# Fitting a minibinder to a DUF4926 domain-containing protein

The site on this DUF4926 domain-containing protein posed a mixed chemical problem. A strand offered backbone hydrogen bonds, nonpolar side chains on the sheet and a nearby helix needed covering, and charged residues bordered both surfaces.

Target sequence: MNLLQAYEVVDSIYLLILDSAGKKALVVDTTDNGSVALLFETYEEETKVLNIAYNDRWNAIEVTVGVE

Starting minibinder, 83 residues: QSEYEVLILLKDNKSAEEAAKLIKDEENAVVVPFDGGKDKGSIVTIKAPTKKQVKKILKKLGVDDKAIEMNLDLVDTLKKKNQ

Folding the sequences together gives this model.
């Protein structure tokens, strides 16, 4: 699964993006076009998704991205 | 074990120049203009190793409390992954 695919299937207001190298954190507001643009300026659409998990505190989806 | 980077989009009416003035003394933060089409904005990159520094900078920029808390929680998660 790649980042674009994950983005298209999630149904939450917020995505919590975690870099697999552990160096970057990005909160994405999916209702804000600028926030989504920042996501894809930071990571390519073909970026591999390593994990998807639900964050109950923020009612958001955590997406771990990386290169394998 | 380097610094973490936290990226924040300032989607409100604050220009990159105005944001840079507010955090002029913060050496670990950089503001870049964001030309995302119809609306002007700024991207702030914080190379801050502590939640206290992230919170201080985001408060100076007028970021809303919910957004601040989400970013702080993400920093905690990153620190745990680096253990």
């Amino acid at each position: 699964m790649n980042l674009l695919q994950a983005y298209e299937v999630v149904d939450s207001i917020y995505l919590l993006i975690l870099d697999s190298a552990g160096k970057k954190a990005l909160v994405v507001d999916t209702t804000d076009n600028g926030s989504v643009a920042l996501l894809f300026e930071t990571y390519e659409e073909e970026t591999k998704v390593l994990n998807i998990a639900y964050n109950d505190r923020w009612n958001a989806i955590e997406v771990t991205v990386g290169v394998e | 074990q380097s610094e973490y980077e936290v990226l924040i989009l300032l989607k409100d009416n604050k220009s990159a120049e105005e944001a840079a003035k507010l955090i002029k003394d913060e050496e670990n933060a950089v503001v870049v203009p964001f030309d995302g089409g119809k609306d002007k904005g700024s991207i702030v990159t914080i190379k801050a190793p502590t939640k206290k520094q992230v919170k201080k900078i985001l408060k100076k920029l007028g970021v809303d409390d919910k957004a601040i808390e989400m970013n702080l929680d993400l920093v905690d998660t990153l620190k745990k992954k680096n253990q």

All structures and binding effects described here, however believable, were computed rather than measured.

In the starting model, binder strand 1 paired with the backbone of target K23 and A25 through E5 and L7. Binder L9, F34 and I43 met the target helix, while binder helix 3 laid M70, L74, T77 and L78 across the target sheet. This design served as the current lead until a mutant outperformed it, and only swaps from such mutants were carried forward.

## Mutant 1

L9P and F34D greatly reduced predicted binding. On binder strands 1 and 2, L9 had covered target G34 and S35, and F34 had covered target G34, A37 and E41. No reliable complex emerged. Proline may have distorted its strand, or aspartate may have repelled target E41.

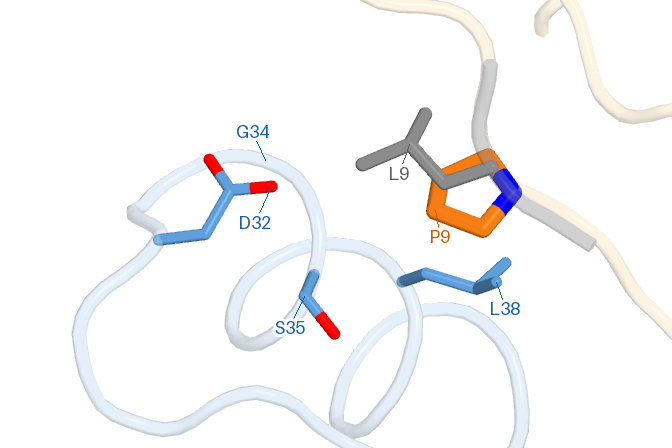
Binder L9P is shown with the old side chain gray, the new one orange, and target D32, G34, S35 and L38 blue. In every panel, a dashed line is a polar contact in that particular model; the text counts only contacts that most of the models share.

## Mutant 2

V31A, D65E and N71Q came out behind in the prediction. Binder positions 31 (strand 2) and 65 (helix 3) had no lasting target contact. At binder position 71, asparagine had grazed target V27, and glutamine merely brushed target A25, L26 and V27. These contacts did not explain the loss.

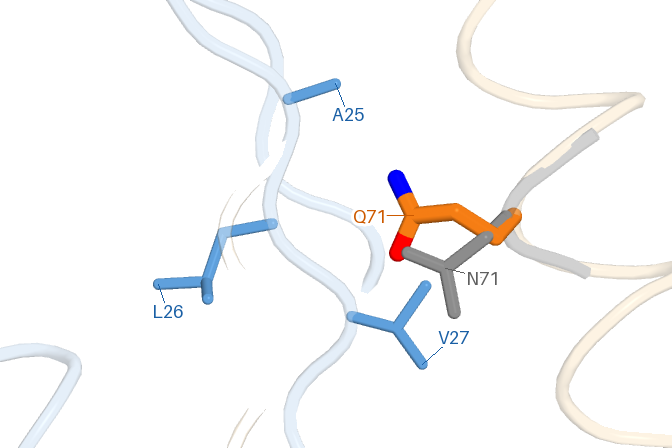
Binder N71Q is shown beside target A25, L26 and V27.

## Mutant 3

With Y4L and K66I, predicted binding improved, and this mutant became the current lead. Binder loop residue Y4 had only skimmed target G22 and K23, whereas leucine settled against target K23, K24 and A25. On helix 3, K66 had rested on target Y14 and W58, but isoleucine scarcely reached the latter. Closer loop packing was a plausible cause, although neither swap was tested alone.

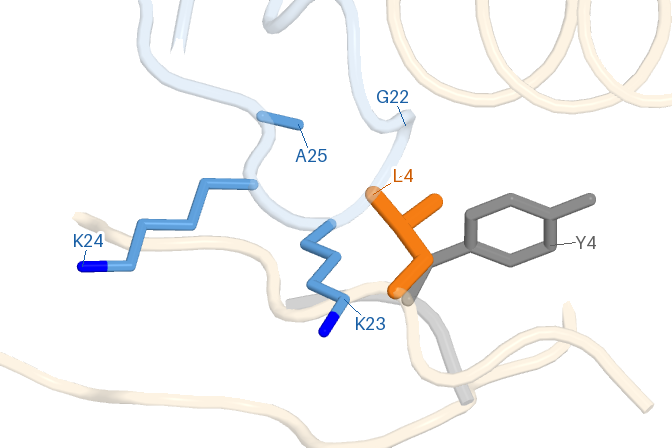
Binder Y4L is shown with target G22, K23, K24 and A25.

## Mutant 4

G36E and L74K fell far behind in the prediction. Binder G36, on strand 2, had grazed target A37, and L74 had covered target L18, A25 and L26. The mutant could not be placed reliably. Burying lysine on that nonpolar patch would probably be costly, and glutamate may also have lacked room.

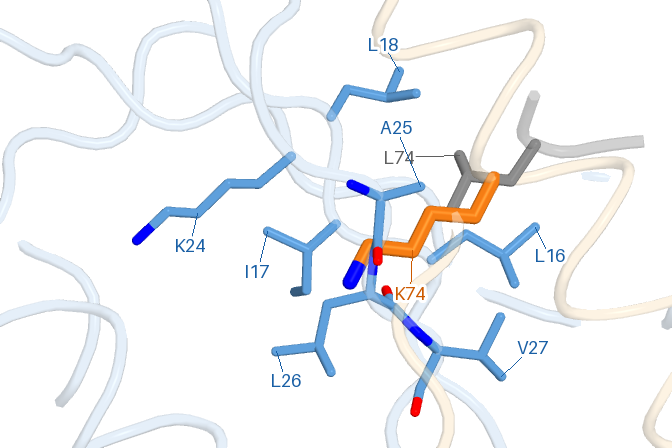
Binder L74K is overlaid on the earlier pose, near target L16, L18, A25 and L26.

## Mutant 5

L7Q, D39N, T50D and K55E sharply reduced predicted binding. Binder L7 had lain against target K24 and paired with target A25; glutamine instead hydrogen-bonded to target T42, suggesting disturbed strand pairing. On strand 3, D39N removed a negative charge near target D32 and traded a hydrogen bond to target G34 for packing. Binder positions 50 and 55 stayed outside the interface.

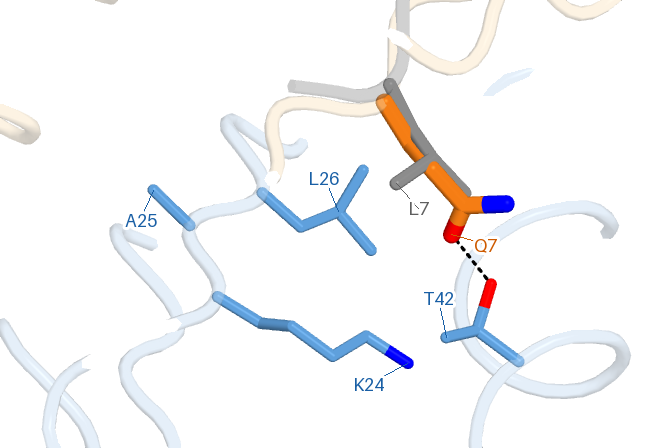
Binder L7Q is shown with target K24, A25, L26 and T42.

## Mutant 6

The mutant carrying E5D, F34Y, N71T and L78I came out far behind in the prediction. Binder D5 kept the backbone pairing, T71 still grazed target V27, and I78 added target G22 to its neighbors. Tyrosine lost the contact that F34 had made with target L38, and binder K11 stopped packing against target D32. Such modest changes did not readily explain so large a loss.

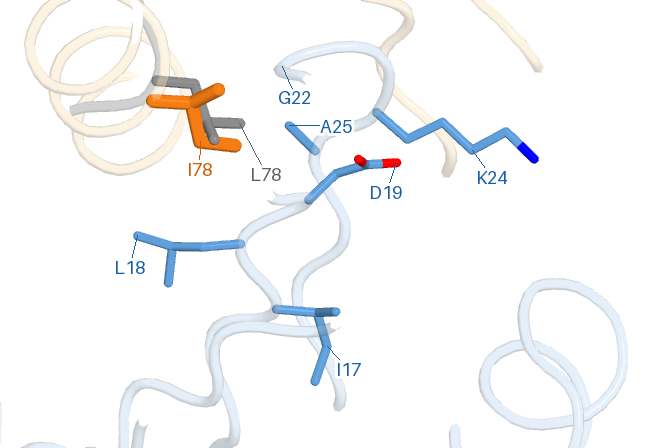
Binder L78I is shown near target L18, G22 and A25.

## Mutant 7

Combining E5D, F34Y, D39N and L78M reduced predicted binding. Binder D5 stayed paired, N39 rested on target G34, and M78 left target A25 for D19 and G22. Binder Y34 retained only target E41, losing A37 and L38. Poorer coverage of the target helix, also seen in mutant 6, may have contributed.

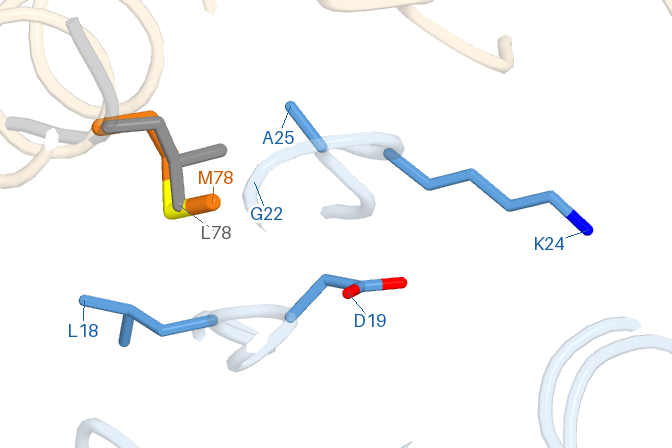
Binder L78M is shown near target L18, D19, G22 and A25.

## Mutant 8

After L7A and L74I, predicted binding was much reduced, and no dependable arrangement was found. Binder L7 had lain on target K24, and L74 on target L18, A25 and L26. Alanine may have removed support for the paired strand, but its effect could not be separated from that of the branched isoleucine.

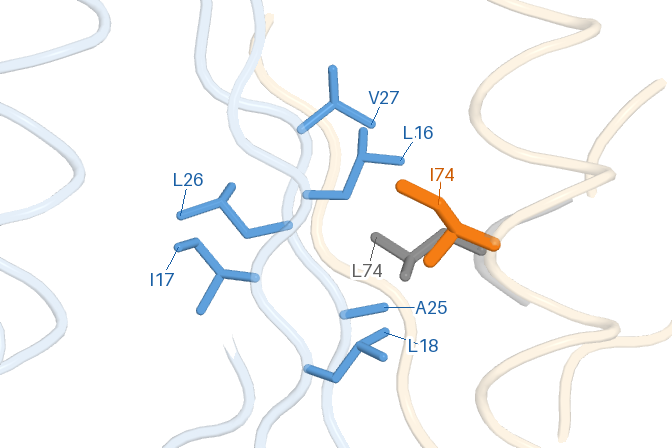
Binder L74I is shown with target L16, L18, A25, L26 and V27.

## Mutant 9

N71T, D73F, L74I and T77I, all on helix 3, came out ahead in the prediction and passed into the current lead. Binder D73 had formed a salt bridge with target R57 and a hydrogen bond with target W58; phenylalanine instead spread over target L16, W58 and E62. Binder I74 covered target L16, L18, A25 and V27, I77 kept target L18, and T71 remained marginal.

Broader nonpolar coverage probably outweighed the lost polar bonds. Isoleucine was evidently acceptable at position 74 here, which cast suspicion on L7A in mutant 8.

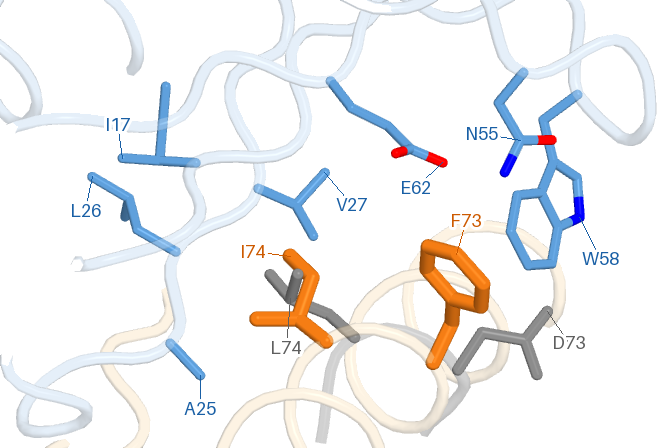
Binder L74I and D73F are shown with target A25, V27, W58 and E62.

## Mutant 10

K14I, A67I and I68K greatly reduced predicted binding and gave no trustworthy complex. Binder K14, in a loop, and I68, on helix 3, had made no stable target contact, while A67 had just brushed target V27. The contacts offered no explanation, though the binder's own fold may have suffered.

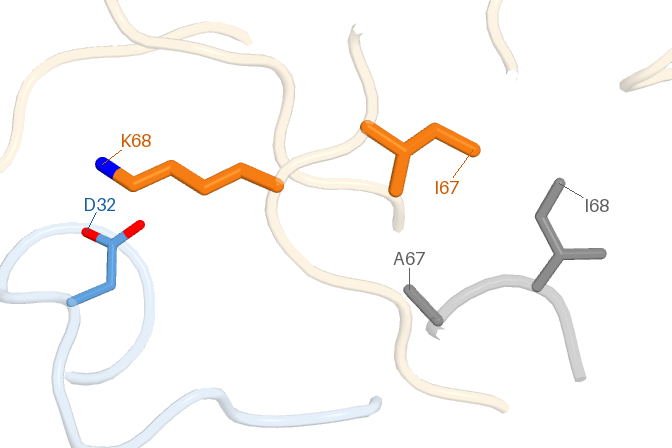
Binder A67I and I68K are overlaid on the earlier pose, with target D32 drawn.

## Mutant 11

E18D, L58A and A67I improved predicted binding, and all three entered the current lead. Binder positions 18 and 58, on helices 1 and 2, stayed outside the interface. The larger I67 reached target Y14, and binder I66 settled onto target Y14 and W58, although binder E69 lost its salt bridge to target R57. Covering those aromatic rings probably helped. The result also implicated K14I or I68K in mutant 10.

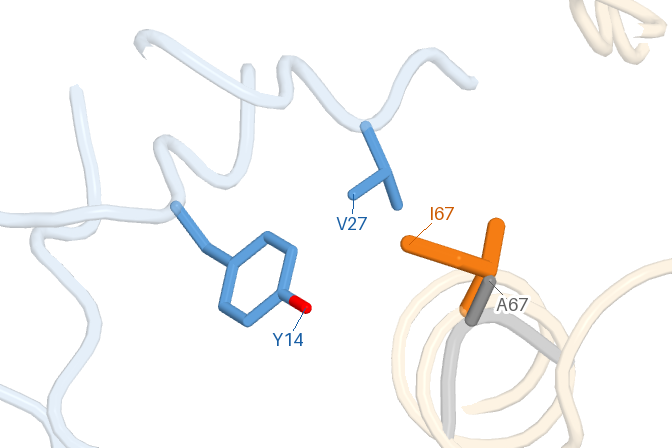
Binder A67I is shown beside target Y14 and V27.

## Mutant 12

L4M, K11R, F34L and F73M finished behind the current lead in the prediction. Binder M4 lost the packing on target K24, and loop residue R11 lost lysine's salt bridges to target D29 and D32. Binder L34 exchanged target A37 and E41 for G34, and M73 no longer reached target E62. Any of these losses could have mattered.

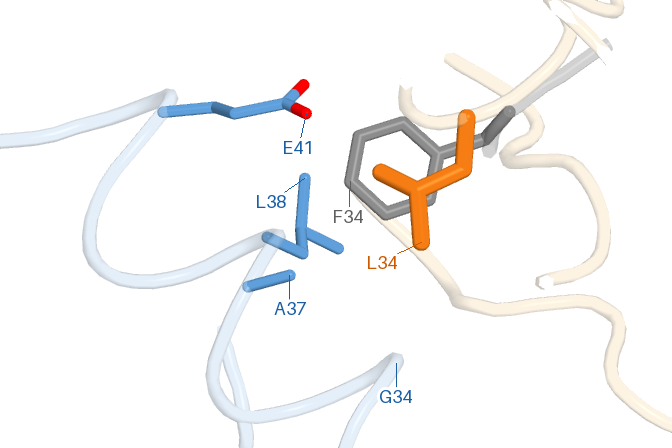
Binder F34L is shown with target G34, A37, L38 and E41.

## Mutant 13

With L7P, A48N, I68K and F73D, predicted binding was greatly reduced, and the binder shifted. Binder P7 touched target A25 and L26 but lost the backbone hydrogen bond, consistent with proline's lack of an amide hydrogen. Binder D73 regained its polar bonds to target R57 and W58 while giving up target L16 and E62. Binder positions 48 and 68 made no lasting contact, though indirect effects remained possible.

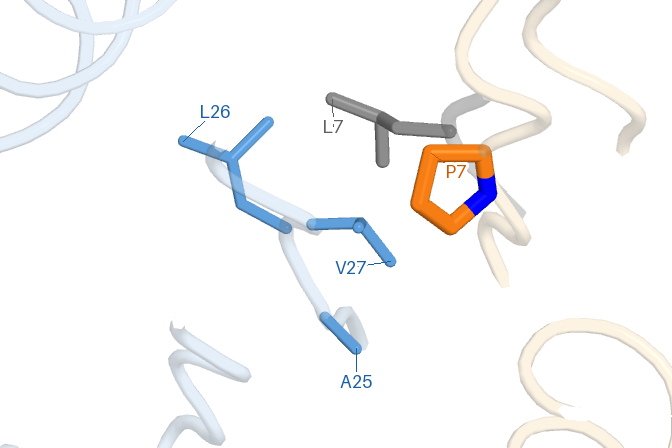
Binder L7P is shown near target A25, L26 and V27, with the old binder overlaid on the new pose.

## Mutant 14

E5D and I74N left the mutant far behind in the prediction. The binder moved, losing E5's backbone pairing and salt bridge to target K24, along with I74's hold on target L16, L18 and A25. Neither new residue kept a stable contact. Since D5 had stayed paired in mutants 6 and 7, polar asparagine on the nonpolar patch seemed the likelier cause of the movement.

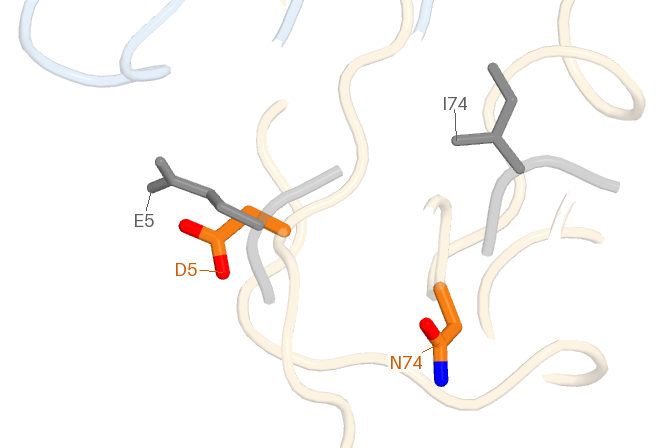
Binder I74N and E5D are shown with the old binder overlaid on the new pose and no target residue near enough to draw.

## Mutant 15

I74M and L78S reduced predicted binding. Binder M74 kept isoleucine's partners and added target L26 and V27. Binder L78 had covered target G22 and A25, whereas serine only hydrogen-bonded to the G22 backbone, and binder N82 lost its own bond there. The extra reach of methionine apparently did not offset the packing lost one turn away.

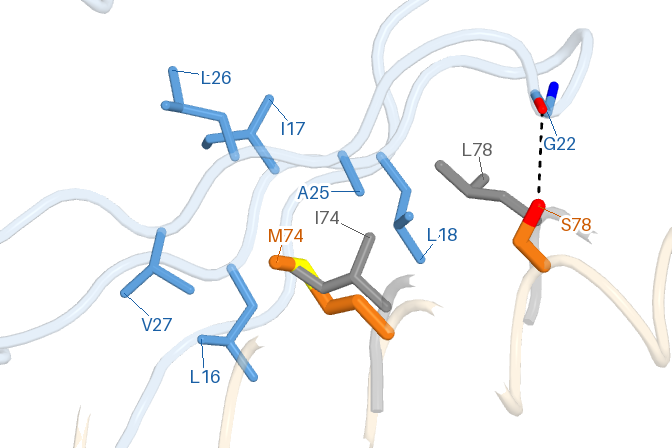
Binder I74M and L78S are shown with target L16, L18, G22, A25 and V27.

## Mutant 16

The strand 1 swaps E5R and V6M came out far behind in the prediction, with no credible placement. Binder E5 had paired with the target strand and formed a salt bridge with target K24, while V6 had only grazed target A25. Arginine may have repelled that lysine, or methionine may have crowded the strand.

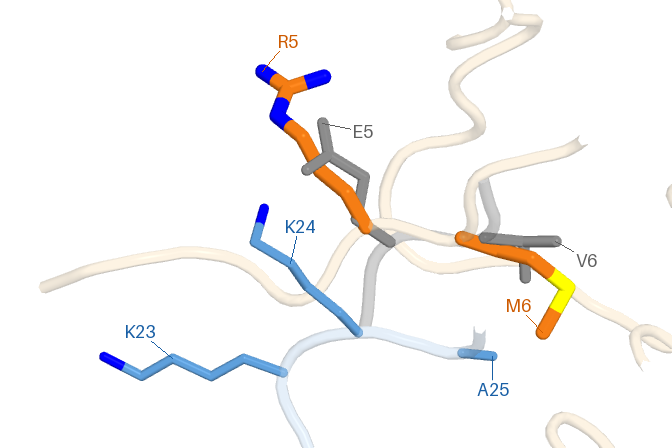
Binder E5R and V6M are overlaid on the earlier pose, beside target K23, K24 and A25.

## Mutant 17

Together, L4R, I74V, L78A and N82G strongly reduced predicted binding. Binder R4 gained a hydrogen bond to target G22, and V74 kept isoleucine's partners. However, binder A78 and G82 lost their hold around target G22, and binder E5 lost its salt bridge. Trimming side chains along helix 3 probably loosened the fit.

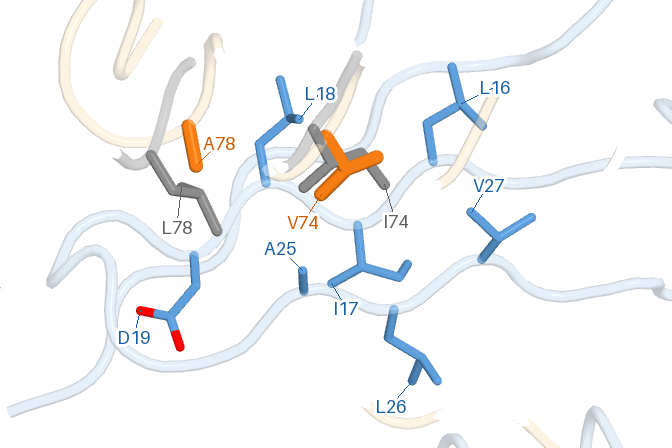
Binder I74V and L78A are shown with target L16, L18 and A25.

## Mutant 18

L9Y and D39V left predicted binding essentially unchanged, so the current lead stood. Binder Y9 kept target G34 and S35 and added D32. Binder V39 removed a like charge near target D32 and rested on target N33 and G34. Binder K11 lost its salt bridges, perhaps cancelling these gains.

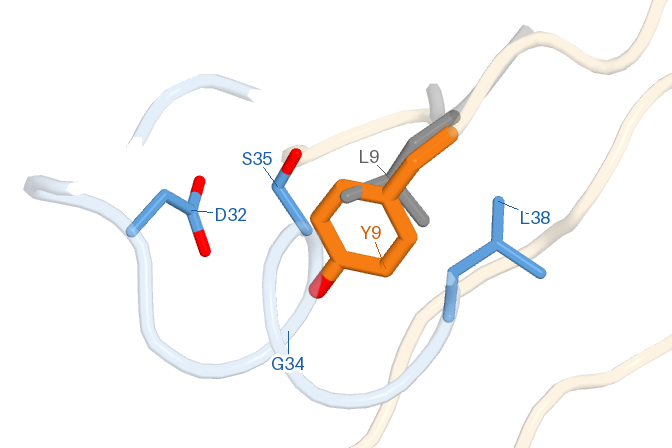
Binder L9Y is shown with target D32, G34, S35 and L38.

## The final design and what the target favored

Mutant 11 was the best design overall, far ahead of the start in the prediction. It carried Y4L, E18D, L58A, K66I, A67I, N71T, D73F, L74I and T77I.

Final sequence: QSELEVLILLKDNKSAEDAAKLIKDEENAVVVPFDGGKDKGSIVTIKAPTKKQVKKIAKKLGVDDIIIEMTLFIVDILKKKNQ

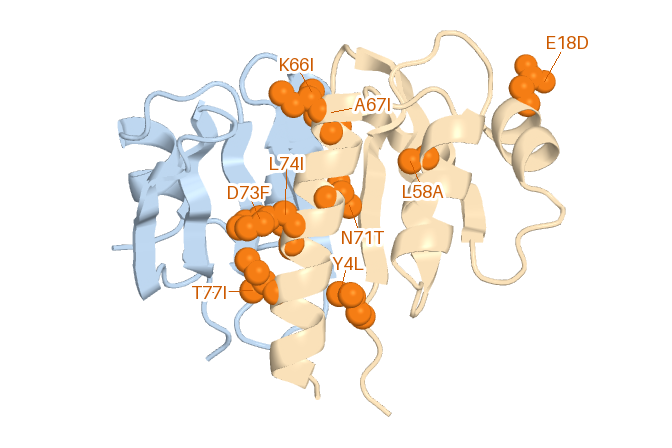
The final complex is shown with the target pale blue, the binder pale orange, and side chains that differ from the start as orange spheres.

Because swaps always came in groups, individual preferences remained inferences. The predictions favored a broad nonpolar face on binder helix 3. Binder I66, I67 and M70 covered the region around target Y14 and W58, aromatic F73 spanned target L16 and W58, and I74, I77 and L78 covered the patch around target L18 and A25.

They also favored intact strand pairing through binder E5 and L7, with glutamate and L4 beside target K24. At the target helix, they favored binder F34 and a bulky residue at position 9, supported by the unvaried I43, with K11 facing target D29 and D32.

The changes to avoid, by these predictions, were proline in strand 1, replacement of E5, L7 or F34, charged or polar residues at position 74, and small ones at position 78. Even swaps without target contact, such as I68K, called for caution.